The binder covers a patch of a phage tail protein where several strands offer aromatic, aliphatic and acidic side chains. On one side runs a long loop with exposed backbone groups, and on the other a shorter loop carrying a proline and an aspartate.

The target sequence, which may be one domain of the protein, is: MTPASYVRSILVNKISQLPNLSAEHIHAFFVGNDLTNTDPILVITELPDYSQDYGNSRPVSVKKQVQIEFYYPKDYQEDMSAIEQAVKDLLLANDLYCNSDAGHVLTPDTQNIENTLKFIYTKEEI

The starting design, a helical minibinder of 79 residues, is: MSSEEYFFLLLEQVREEAREMKRRGEVSRRDLVRFAERFVRERADTLRREYGIDLPEGSNNRYVWKMLFYKEALRIVNQ

Predicted structure:
């Protein structure tokens, strides 16, 4: 399972623990035809490997890095930080550590708010 | 071709155009925002007719698609 699909599966399997999020609005790479105007859209992508550990001149484990982009609808009134913290807590419980939180930014062309969180986790190479 | 396969084809086209923009020095935030807007505008009819993907003006779906292409172009010009 790819890192992006793995992270998506964690969120979807525990969607009831995530305020204001729905499984149909959480995507790995490709958004498709997501017509919500009221719910956040999450896009999960992969970043280059954060680090590798070696044994016998071969990788023994790799620190995988993923990012989750939160795209909020215009005039979103719910607590964005609570949503993002719930995602952080759930992923931490699954040994994914948030190592970057870009903070909320207002896009200049659409006046939407977005944030990007980055997570690392260790994958054993066998 | 599936809609997902077409999306990745579009990402590759974004990369090609972003490399060209970088070569011309068109690397400002404004340049990349305008690029992403144009790129989506030119393809919105094809996405709707051939792939069933609606990106109406002002919709959140269109906003997310523009941002995905903007961020990919930004990544390329910063290489």

All structures and all shifts in binding described here come from computation, and no experiment has checked them.

The binder's third helix lies across target residues I41, Y71 and T107. Its first helix and a connecting loop meet the long target loop around F30, while its second helix approaches P108 and D109. Each round makes one edit to the parent, the best design up to that point.

The opening round changes E to R at position 4, and predicted binding is unchanged. Both side chains rest against the target's F30 from the first helix. Reversing the charge makes no evident difference, suggesting that this contact relies on the hydrocarbon part of the side chain. The parent keeps E4.

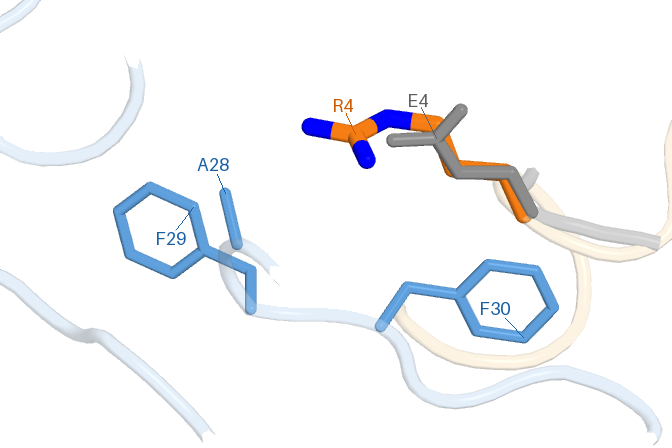
E to R at position 4 beside target F29 and F30, with the old side chain in gray, the new one in orange and target residues in blue. In every panel, a dashed line is a polar contact in that particular model; some don't hold up in repeat predictions, and the text doesn't count them.

With F to E at position 7, in the same helix, the design is a poorer predicted binder. Glutamate still reaches the target's F30, but a carboxylate is probably a poor substitute for a ring against an aromatic partner. The binder's W65 also loses touch with F30, and F7 is retained.

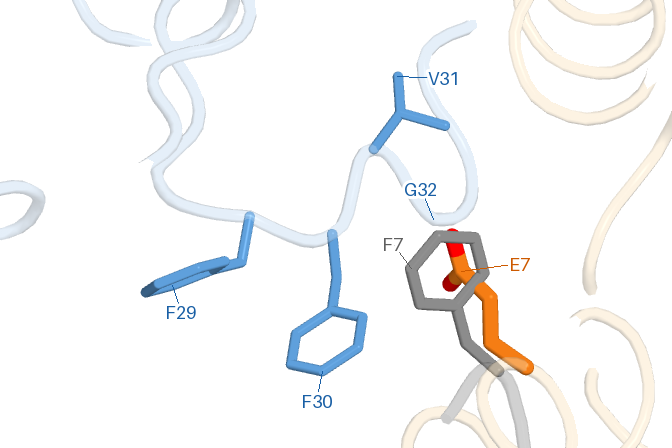
F to E at position 7, near target F29, F30 and V31.

Changing V to I at position 64 reduces predicted binding. This residue of the third helix sits against the target's I41 and Y71. Isoleucine keeps both and adds V31, but the binder's N60 comes away from target P73. The extra carbon may displace the helix, and valine stays.

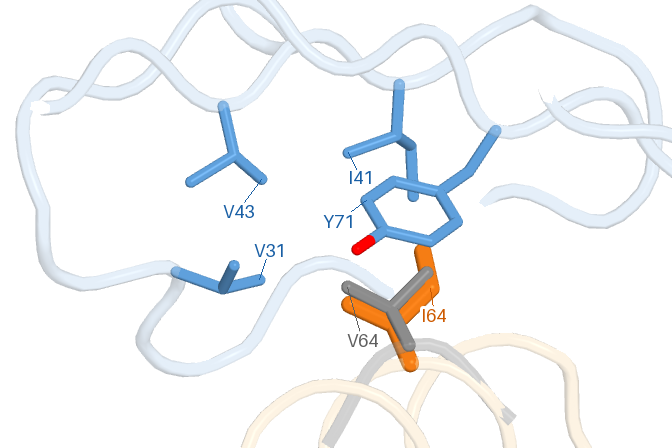
V to I at position 64, among target V31, I41, V43 and Y71.

Further along that helix, K to V at position 71 gives a poorer predicted binder. Lysine forms salt bridges with the target's E69 and E114 and a hydrogen bond with its Y71. Valine, short and uncharged, only grazes Q67 and E69. The lost pairing with the acidic patch is the likely cost, and the edit is discarded.

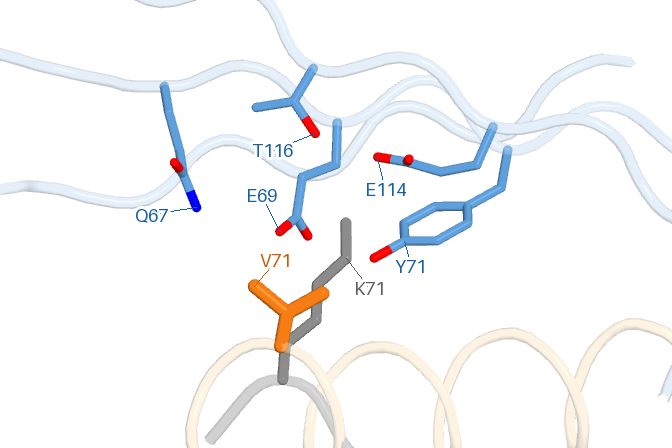
K to V at position 71, facing target E69, Y71 and E114.

After V to F at position 64, predicted binding is greatly reduced. The variant yields no reliable model of the complex, so its contacts cannot be read. A plausible inference is that the space beside target I41 and Y71 has too little room for a ring. Valine remains.

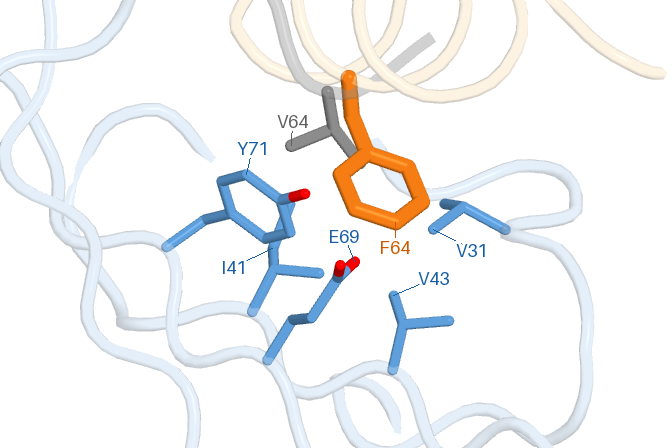
V to F at position 64, with target V31, I41 and Y71.

The edit N to H at position 60 makes a far better predicted binder. Asparagine, early in the third helix, hydrogen bonds to the target backbone at T36 and N37 and touches P73. Histidine nestles among T36, I41, Y71, Y72 and P73, bonds to the backbone of Y71, and holds N37 through its own backbone. A compact polar ring seems to suit a site lined with both nonpolar surfaces and backbone groups. This design becomes the parent.

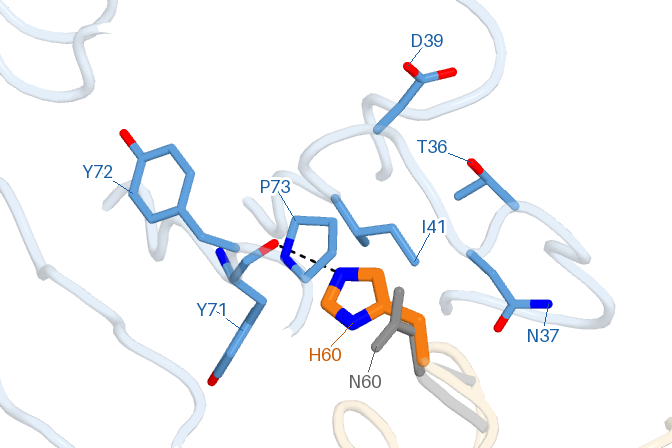
N to H at position 60, surrounded by target T36, N37, I41, Y71, Y72 and P73.

Next, K to T at position 66 leaves predicted binding about level. Lysine reaches from the third helix to form a salt bridge with the target's D109, whereas threonine makes no lasting contact. The bridge appears to contribute little, perhaps because water competes for these charges. The parent keeps K66.

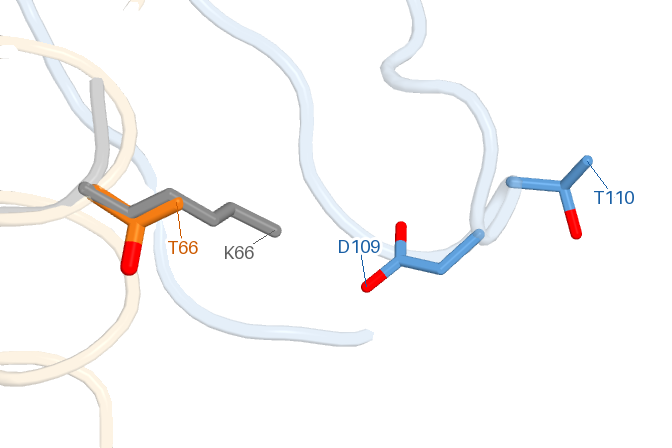
K to T at position 66, near target D109 and T110.

With H to W at position 60, the design is a much poorer predicted binder. Tryptophan touches the same cluster of target side chains, plus N112, but the hydrogen bonds to N37 and Y71 vanish. The binder's Y63 also loses its hold on target Y71 and N112. The larger ring probably crowds the site, and histidine stays.

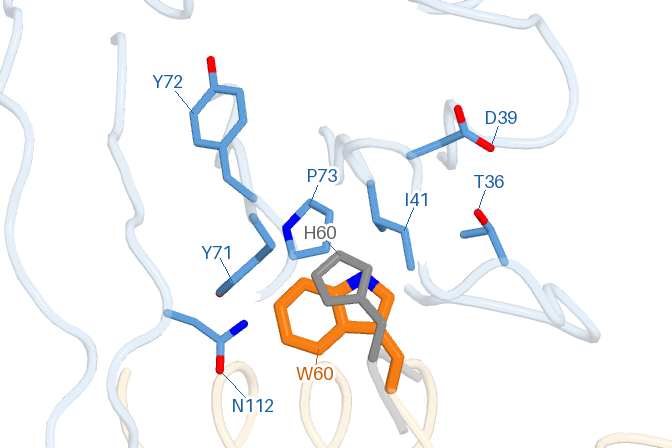
H to W at position 60, among target T36, I41, Y71, P73 and N112.

Predicted binding is also reduced by H to R at position 60. Arginine hydrogen bonds to the target's N112 and to the backbone of T36, D39 and Y71, but gives up histidine's close fit against T36, I41, Y71 and Y72. Polar bonds alone apparently cannot replace a well-fitted ring, so the edit is dropped.

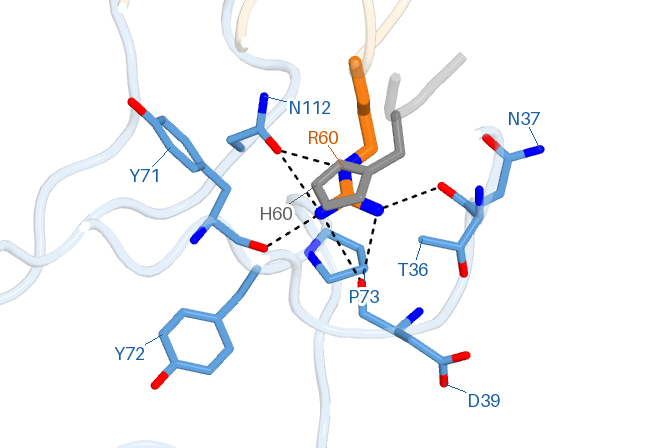
H to R at position 60, with target T36, D39, Y71, P73 and N112.

In the binder's loop, I to G at position 53 sharply reduces predicted binding. Isoleucine lies against the target's F30 and G32, while glycine merely brushes N33. The binder's L68 also separates from target V43. Removing the side chain likely costs a hydrophobic anchor and loosens the loop. I53 is kept.

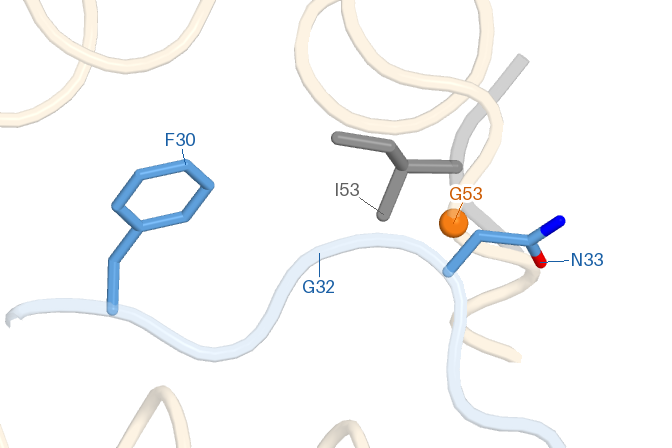
I to G at position 53, beside target F30, G32 and N33.

Made on the parent that carries H60, V to I at position 64 gives a far poorer predicted binder. Isoleucine again adds target V31 to I41 and Y71, but the binder's H60 loses its snug contact with T36 and Y71 and its bond to the Y71 backbone. Extra bulk here seems to unseat the residue one helical turn away. Valine stays.

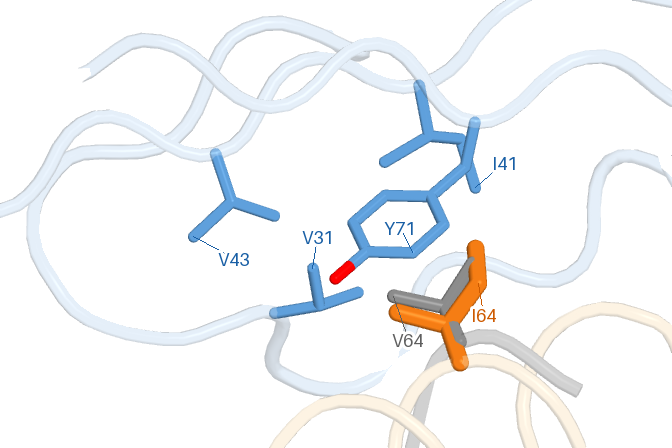
V to I at position 64 in the H60 parent, with target V31, I41, V43 and Y71.

The edit N to A at position 61 improves predicted binding. In the parent, this asparagine of the third helix bonds to the backbone of target G32 and leans on D34. Alanine only skims D34 and I41, so the contacts do not explain the gain. Its preference for helices or its smaller size may help. The alanine variant is the new parent.

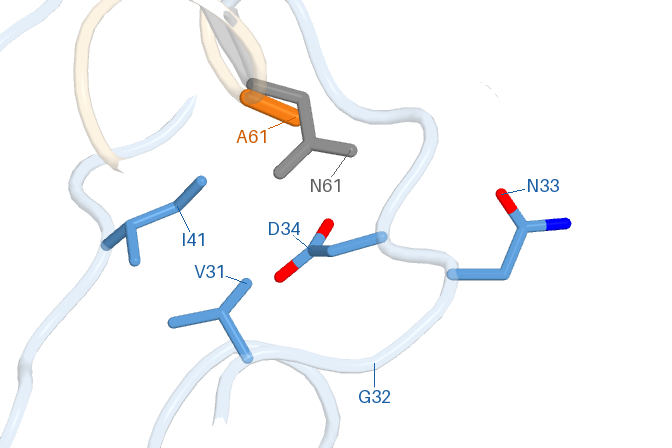
N to A at position 61, near target G32, D34 and I41.

In the second helix, E to D at position 37 makes no appreciable difference to predicted binding. Either residue puts a negative charge near the target's D109, so shortening the side chain leaves any repulsion unresolved. E37 remains.

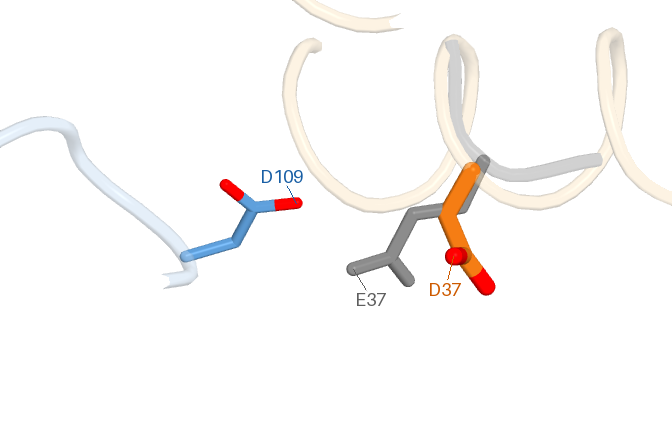
E to D at position 37, opposite target D109.

With W to Y at position 65, the design is a better predicted binder. In the parent, tryptophan lies against the target's V31 and hydrogen bonds to its backbone. Tyrosine keeps the nonpolar contact and bonds to the backbone of G32 instead. Its smaller ring and terminal hydroxyl may fit the edge of this loop more comfortably. The edit is carried into the parent.

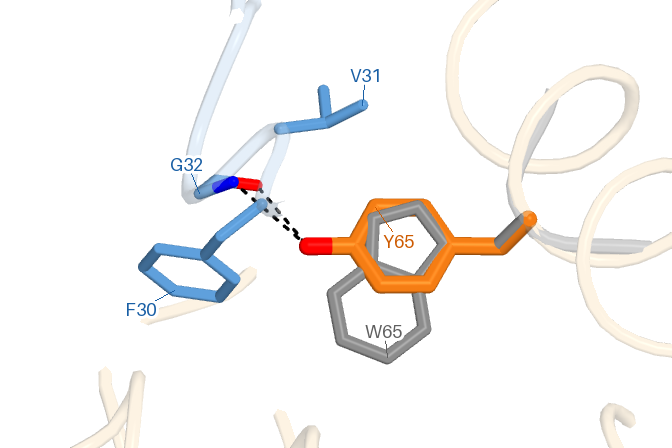
W to Y at position 65, alongside target F30, V31 and G32.

Predicted binding holds steady after D to R at position 54. This loop residue bonds to the target's N33 through its backbone, which either side chain allows. Arginine adds a contact with L35 to no evident benefit, and the parent keeps aspartate.

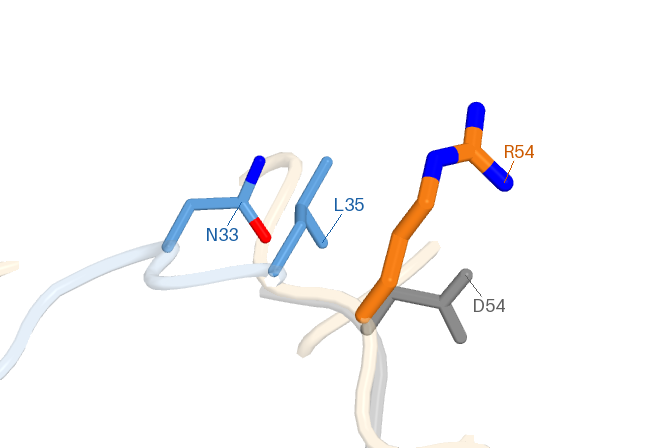
D to R at position 54, near target N33 and L35.

Changing R to L at position 29 leaves predicted binding unchanged. In the parent, this arginine of the second helix only glances off the target's P108, and leucine has no persistent partner. There seems to be little to lose here, and R29 stays.

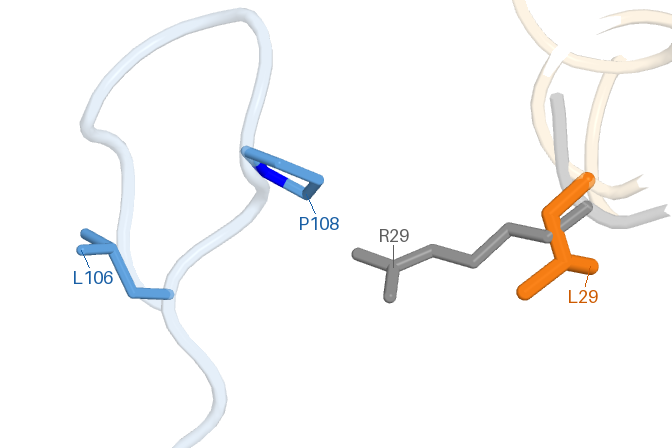
R to L at position 29, with target L106 and P108.

The edit G to A at position 52 yields neither a better nor a poorer predicted binder. The backbone hydrogen bond from the binder's loop to target N33 survives, and the methyl group adds no contact. Glycine is retained.

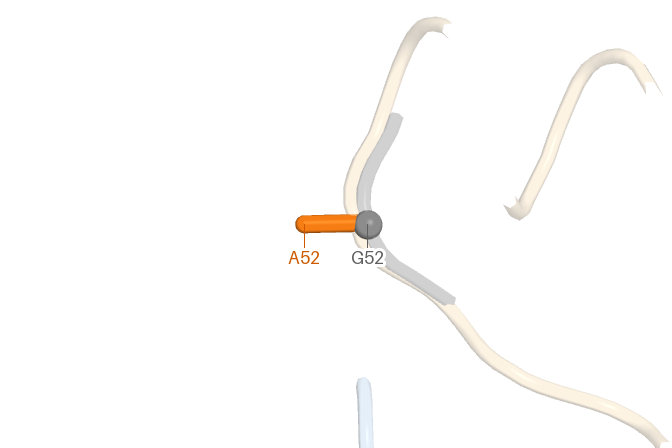
G to A at position 52, with no target residue close enough to be drawn.

With F to I at position 7, predicted binding is greatly reduced. Isoleucine still touches the target's F30, but the binder's F8 parts from target F29 and its L68 from target V43. Together with the glutamate variant, this suggests that the flat aromatic ring matters, and that hydrophobicity alone is insufficient. The parent keeps F7.

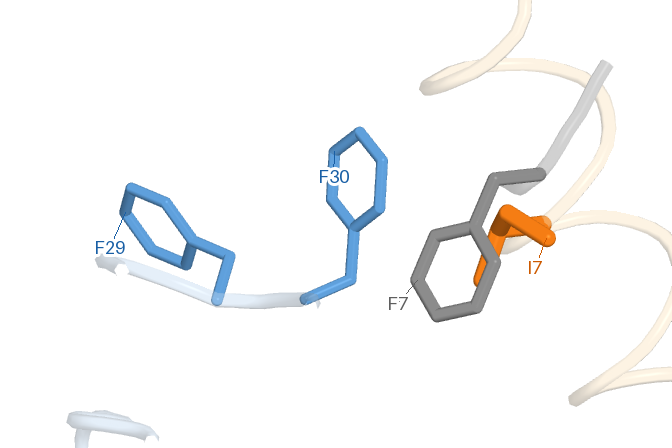
F to I at position 7, beside target F29 and F30.

The best design overall combines N to H at position 60, N to A at position 61 and W to Y at position 65. It is a far better predicted binder than the start, and its interface is modelled with confidence.

Its sequence is: MSSEEYFFLLLEQVREEAREMKRRGEVSRRDLVRFAERFVRERADTLRREYGIDLPEGSHARYVYKMLFYKEALRIVNQ

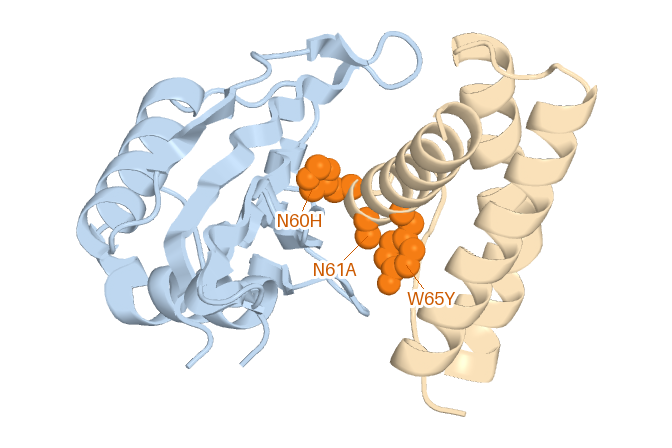
The whole final complex, with the target in pale blue, the binder in pale orange and the side chains that differ from the start as orange spheres.

The predictions favor a closely fitted third helix over the target's I41 and Y71. On the binder, that means histidine at 60 for both ring contact and hydrogen bonding, a small alanine at 61, valine at 64, and tyrosine at 65 against the target loop. Binder Y63, M67 and L68 also lie on this face, though their importance is untested. Around the target's F30, the models prefer an aromatic ring at binder position 7 and a hydrophobic side chain at 53, while the acidic E69 and E114 call for lysine at binder position 71.

Binder positions 4, 29, 37, 52, 54 and 66 tolerate the substitutions tried without a predicted gain. The changes to avoid, by these predictions, are enlarging position 64, putting tryptophan or arginine at 60, and stripping away the ring at 7, the side chain at 53 or the long, positively charged side chain at 71.